# Designing a minibinder against 6-carboxy-5,6,7,8-tetrahydropterin synthase

## The starting design

The target is bacterial 6-carboxy-5,6,7,8-tetrahydropterin synthase, and the binder is a helical protein of 64 residues. All structures and binding effects described here are computed, with nothing measured.

Target sequence: MPGVYEIYVKDHFAAAHALKGYDGNCSNMHGHNWEVEAYIQCTKLNKLGFGVDFMDVKAVLQDVLSKLDHTTLNDVAEFGSINPTSENISKFLYTELSRRLDTEYITVSKVMVIESPGCGSSYQEV

Starting binder: MMSKLELARRVLREVRQGKGLEDILREYGVDPEELYEASEYLPAEEFLELTKFLDKNLPYRDWR

Predicted complex (target, then binder):
Amino acid sequence: MPGVYEIYVKDHFAAAHALKGYDGNCSNMHGHNWEVEAYIQCTKLNKLGFGVDFMDVKAVLQDVLSKLDHTTLNDVAEFGSINPTSENISKFLYTELSRRLDTEYITVSKVMVIESPGCGSSYQEV
Amino acid sequence: MMSKLELARRVLREVRQGKGLEDILREYGVDPEELYEASEYLPAEEFLELTKFLDKNLPYRDWR
């Protein structure tokens, strides 16, 4: 049975958010230094033994994160009608990365969004 | 014994007065990660201002 390789890249962004309908301090606009981990599964290696070039994945991730970095997430179009929770952010990032990176041999498997040390959410499709 | 909020407010004031990152780190005896952590105690507008200053003045974005 063929195995699967998995690689990951990390990056971060700074953004503020507020959670509408939530009782407590999180309903006020506040900022986080968000960490992102993107996981990509590869079923084939190239001649150099790479499933995908880390630099290509990092460049795509940076481009996607530039839409969120130093913004108020509630003002980003994708979060106009849903709260920008770490769950919803992870799904947004997964969707954007998958659109740009997925091929026959390469699949975005999971995106993890860390809101603060020890607290995060991930999104994956099974 | 300064709170994270008080540290962030003092640092932001000095940033607004034109003080450089290296002088701030020396003055308060902190590393950049401590300033990123402290920035989260600020109101959102000030958080974004301080983190933008930190990002601009650090040679490596993955210092965290």

The binder lays helices 3 and 4 against a site made of strands and loops. On helix 3, Y36 hydrogen-bonds through its backbone to target N33, while E40 rests on target H32 and hydrogen-bonds to both the side chain and backbone of N33.

On helix 4, A44 meets target M29 and H30, and F47 covers target A14, A15, G31, H32 and N33. Binder L48, T51 and K52 gather around target H70, with L48 also touching target A15 and T51 touching A14. Binder D55 lies near the like-charged target D69, and R61, in the binder's tail, leans on target H12.

Each variant is built on the best design so far and compared with it. Swaps always refer to binder positions.

## Helices 3 and 4 along the target's strands

The first variant combines A44L, F47Y and K52S, and it ranks far worse. The binder cannot be placed with confidence, so the new contacts are unknown. Leucine may crowd target M29 and H30, or tyrosine's hydroxyl may lack a partner near target A14 and A15. Serine also removes the long side chain beside target H70.

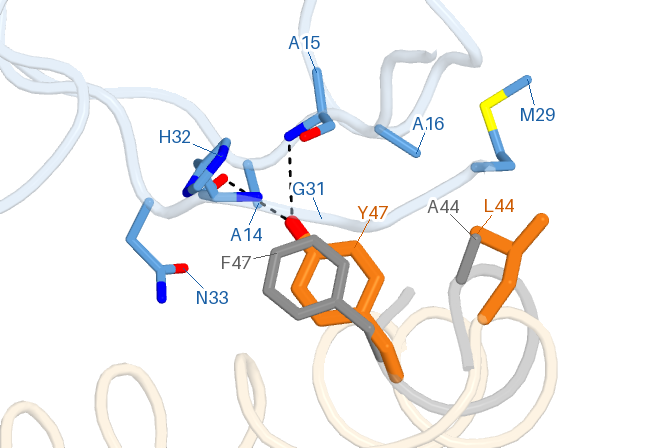
Binder swaps F47Y and A44L near target A14, A15, M29 and G31 to N33, with old side chains in gray, new ones in orange and target residues in blue. Dashes in these pictures mark polar contacts in a single prediction; only those that persist from model to model count as bonds in the text.

F47T with D62S is predicted to weaken binding greatly, and no reliable pose emerges. D62 only grazes target H12, whereas F47 spans a broad patch. The likelier cause is that a short, polar threonine cannot cover the surface under the ring.

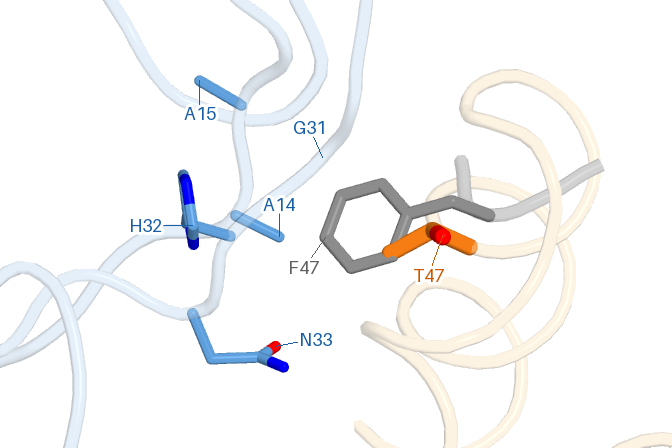
Binder swap F47T beside target A14, A15, G31, H32 and N33.

Together, Y36F, A44S and D62E rank worse. F36 retains the backbone hydrogen bond to target N33 and packs against that residue. S44 keeps target M29 but loses H30, and E62 finds no lasting partner. The hydrogen bonds from T51 and K52 to target H70 also disappear, as does R61's contact with target H12. Serine may seat helix 4 less well, though its effect is not isolated.

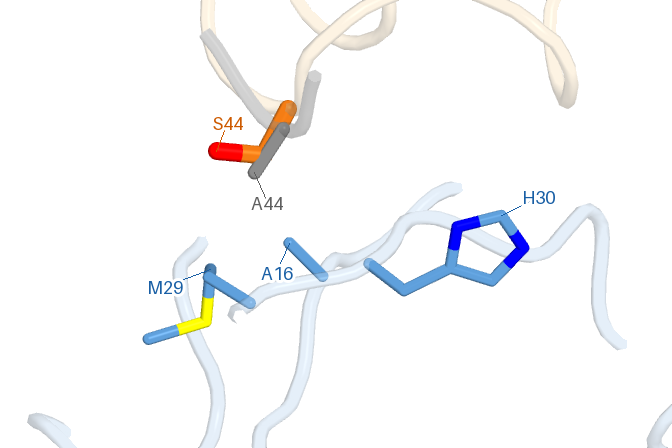
Binder swap A44S near target A16, M29 and H30.

Pairing E40L with R61N gives a far worse rank and no trustworthy placement. Leucine has no polar atoms in its side chain to replace the glutamate's hydrogen bonds with target N33, a plausible reason for the drop. Shortening R61 may also give up its contact with target H12.

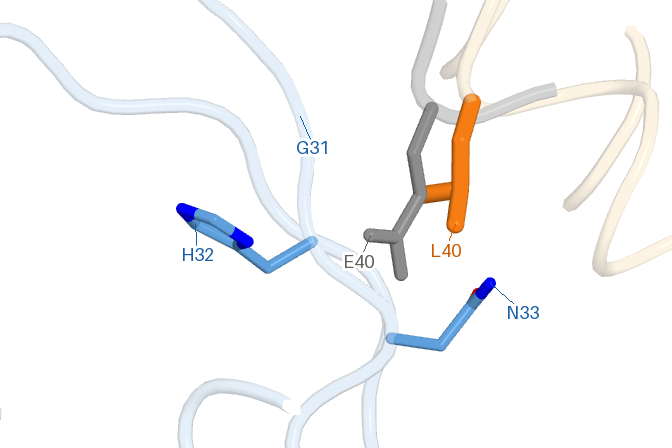
Binder swap E40L beside target G31, H32 and N33.

F47M and R64L leave predicted binding about unchanged. M47 still lies on target G31, H32 and N33 but lets go of A14 and A15, while binder L48 picks up target A14. Position 64 has no stable contact in either form. A long, flexible hydrophobic side chain apparently can stand in for the ring.

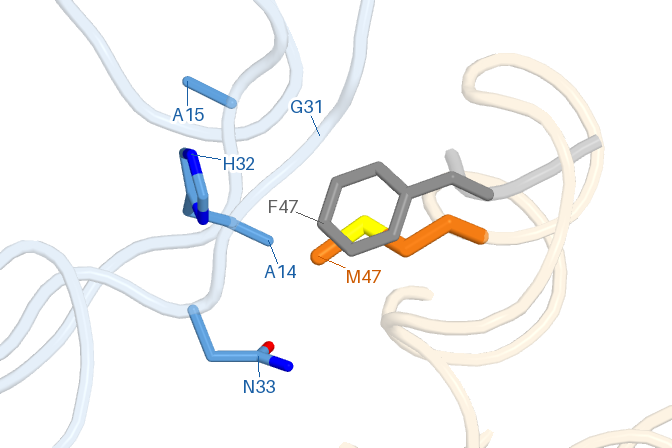
Binder swap F47M against target A14, A15 and G31 to N33.

With A44N and T51E, predicted binding weakens sharply and the pose becomes uncertain. Asparagine brings an amide to the spot where a methyl group meets target M29 and H30. Glutamate puts a longer, charged side chain where threonine fits against target A14 and H70. Either could be costly if buried without a partner.

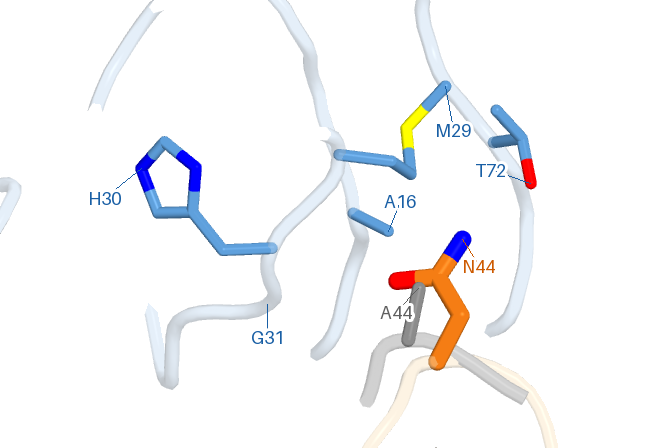
Binder swap A44N near target A16, M29, H30, G31 and T72.

## The helix faces from target N33 to H70

The variant carrying E33A, E40Q and T51S ranks worse, with no dependable pose. Binder E33 has no steady contact to lose. Glutamine keeps the length of E40 but turns an acceptor into a donor, which may disturb the bonds to target N33. Serine drops the threonine methyl near target A14.

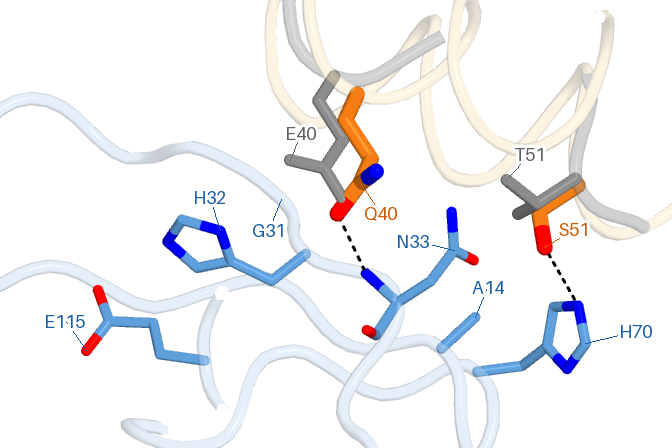
Binder swaps E40Q and T51S with target A14, G31, H32, N33 and H70.

L21W, T51S and D62Y are predicted to weaken binding. S51 preserves the hydrogen bond to target H70 but no longer packs on A14, suggesting that threonine's methyl is useful alongside its hydroxyl. Y62 settles against target H12, and position 21 stays off the interface.

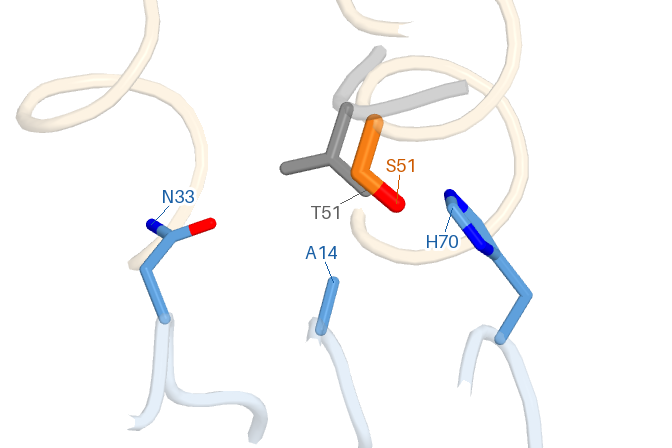
Binder swap T51S near target A14, N33 and H70.

Combining E33R, A44V and L48F is predicted to strengthen binding. V44 keeps target M29 and H30 and also reaches A16. F48 keeps target A15 and H70, extends to T71 and forms a backbone hydrogen bond to H70. R33 has no steady partner in this model. The larger nonpolar side chains probably fill spare room under helix 4, although the gain belongs to the set. All three swaps are carried forward.

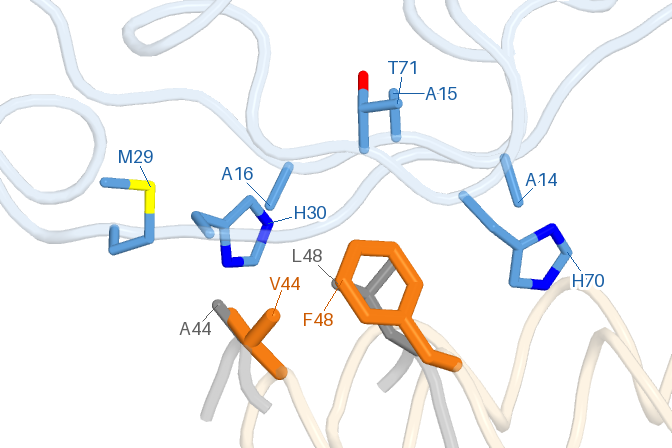
Binder swaps L48F and A44V against target A15, A16, M29, H30, H70 and T71.

Y36F, V44A and D55E rank far worse than this new best design so far. A44 only brushes target A16 and M29. F48 gains target A16 but loses its backbone bond to H70, and T51 slips off target A14. F36 keeps the tyrosine's contacts, and E55 still faces the like charge of target D69. The pattern suggests that valine helps seat the helix.

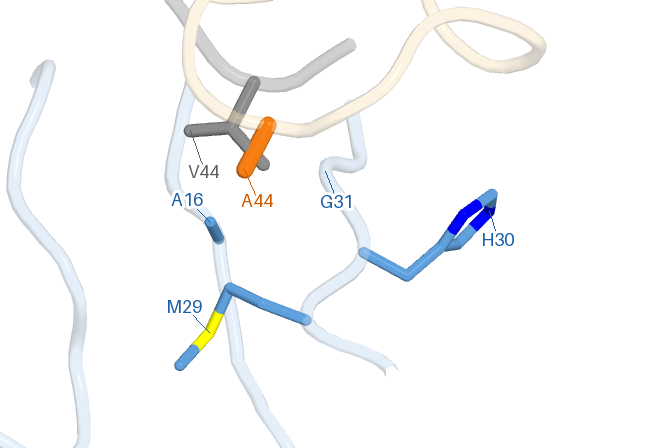
Binder swap V44A near target A16, M29, H30 and G31.

## Outer positions and the tail

D23E, Y41K and L58I make no real difference to the ranking. None of these positions holds a steady contact with the target, before or after, and the swaps are not kept.

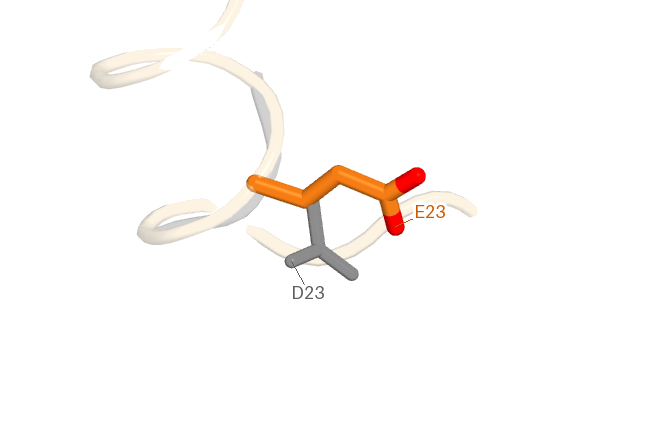
Binder swap D23E, with no target residue close enough to draw.

The rank also stays about level with M1G, V30A and P59A. All three sit in binder loops without lasting target contacts, and the best design so far is unchanged.

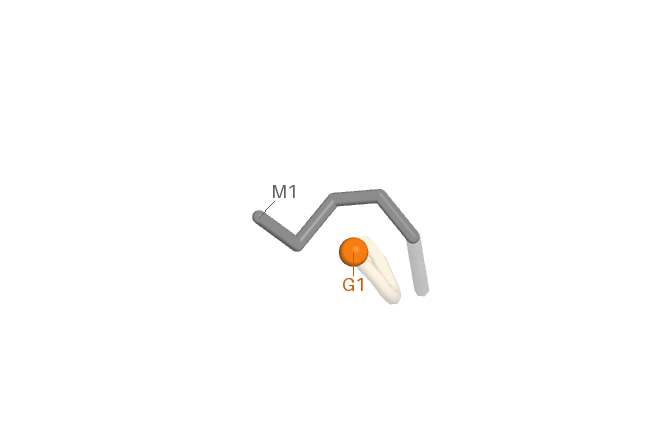
Binder swap M1G, with no target residue in range.

E27K, D31T and R61E rank better and are carried forward. Binder positions 27 and 31 stay clear of the target. R61 by now only skims target H12, and E61 has no steady partner. The contacts do not explain the gain.

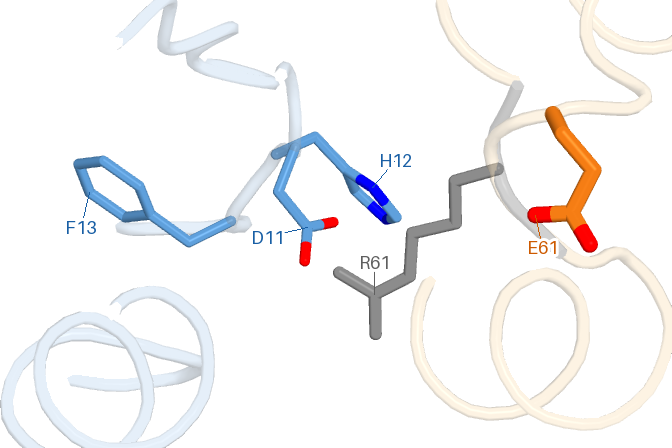
Binder swap R61E near target D11, H12 and F13.

V30A and P59A, now without M1G and on the updated design, are predicted to strengthen binding. Neither alanine holds on to the target, but E40 gains a hydrogen bond to target H32 and E61 forms a salt bridge with target K58. Removing the proline may let the tail settle differently. The contrast with the earlier result could reflect the newly available E61 or the retained M1. Both swaps are kept.

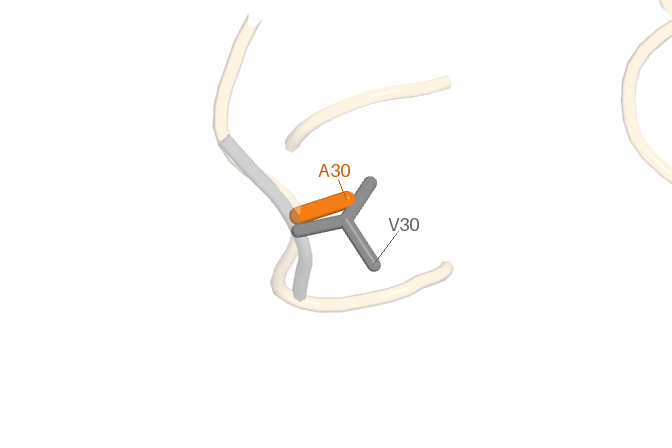
Binder swap V30A, with no target residue near enough to show.

## The helices and tail around target H32, E35 and H70

A variant with E40G, V44I and W63N ranks far worse. G40 loses the hydrogen bonds to target H32 and N33 and merely brushes G31. W63, which in the best design so far packs on target H12, N33 and E35, gives way to an asparagine with no stable contact. Y60 also loses target K10, D11 and its hydrogen bond to E35, though binder E37 gains target P117. Since I44 keeps valine's contacts, the other two swaps are the likelier causes.

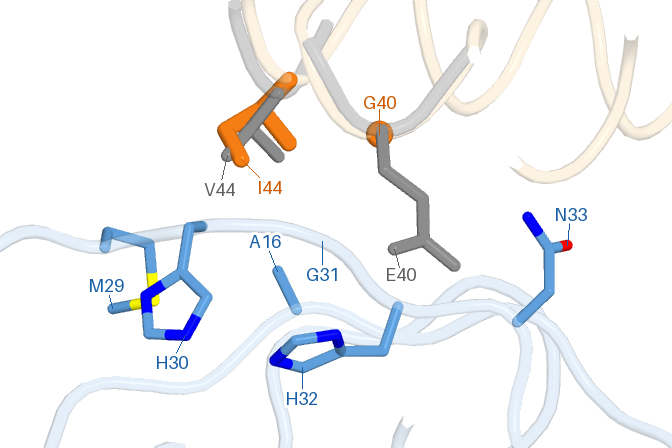
Binder swaps V44I and E40G near target A16 and M29 to N33.

F47K, F48L and E61R are predicted to weaken binding severely, and the binder has no convincing placement. Lysine brings a charge to the patch around target A14, A15 and G31. Leucine returns to a side chain that earlier fell short of target T71, and arginine puts a positive charge where glutamate paired with target K58. Any of these could contribute.

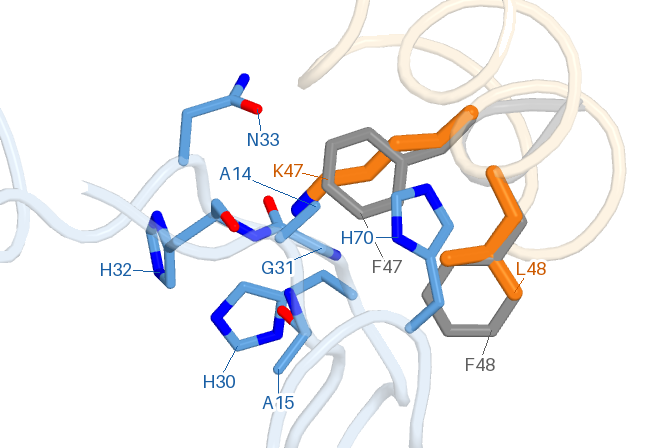
Binder swaps F47K and F48L, laid onto the earlier design's pose, with target A14, A15, H30 to N33 and H70.

The rank is far worse with R33A, F48Y and W63F. Binder R33 by now forms a salt bridge with target E35, which alanine cannot make. Y48 hydrogen-bonds to the backbone of target A16 and T71 and keeps H70, but stops packing on A15 and T71. F63 retains the tryptophan's partners. Y60 loses its hold on target E35, and E40 its bond to target H32. The new hydrogen bonds apparently do not make up for these losses.

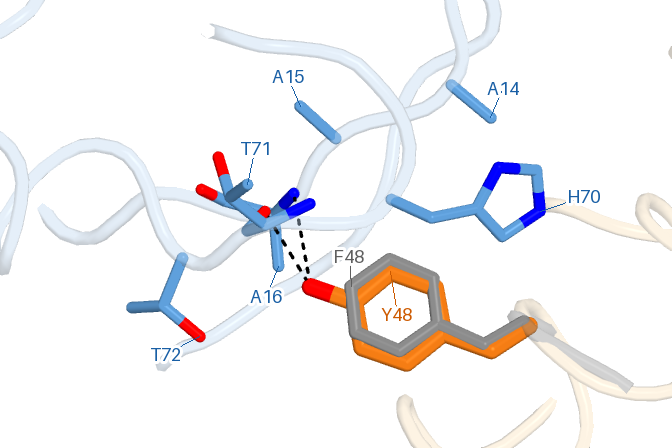
Binder swap F48Y near target A14 to A16 and H70 to T72.

R26E, R33E and L50F bring a large predicted weakening of binding. Positions 26 and 50 have no steady target contacts in either form. Binder E33 gives up the salt bridge and may repel target E35. E40 again loses its bond to target H32, and Y60 leaves target K10 and D11. As in the previous variant, losing R33 accompanies a looser tail, suggesting that it helps organize this edge.

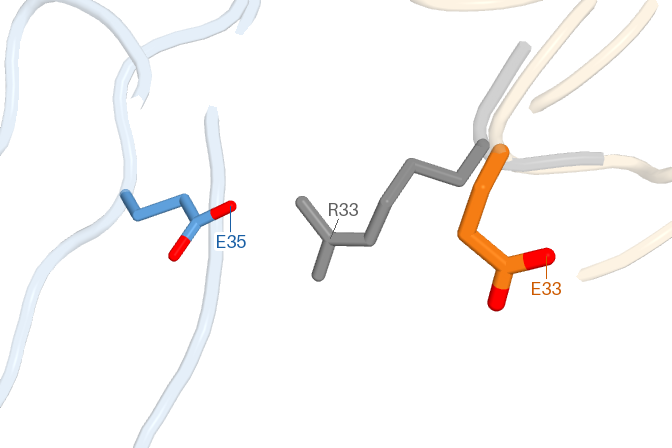
Binder swap R33E beside target E35.

## The overall best design

The best design is the variant that adds V30A and P59A to the earlier E33R, A44V, L48F, E27K, D31T and R61E. It ranks far better than the start, and its interface is predicted with confidence.

Final binder: MMSKLELARRVLREVRQGKGLEDILRKYGATPRELYEASEYLPVEEFFELTKFLDKNLAYEDWR

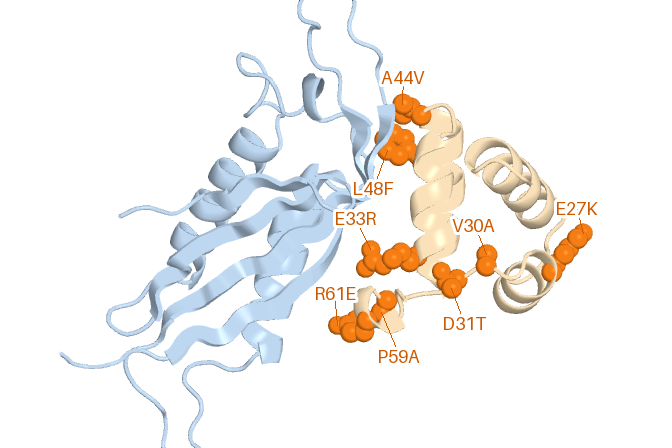
The final complex, with the target in pale blue, the binder in pale orange and side chains that differ from the start as orange spheres.

## What this target wants from a binder

The predictions favor nonpolar side chains along binder helix 4. Position 47 suits phenylalanine, or methionine, over target G31 to N33. Position 44 suits valine against target A16, M29 and H30, and position 48 suits phenylalanine against target A15, H70 and T71. At 51, threonine offers a methyl to target A14 and a hydroxyl to H70, beside binder K52.

Helix 3 supplies the polar anchor. Glutamate is favored at 40 for hydrogen bonds to target H32 and N33, with binder Y36 and S39 also bonding to N33. At the edge, the models favor binder R33 opposite target E35, binder E61 opposite target K58, and the aromatic Y60 and W63 over target H12 and E35.

Because swaps come in groups, the cautions are inferences. The predictions argue against polar or charged residues at 44 and 47, shrinking V44, adding a hydroxyl to F48, and replacing E40, T51 or R33.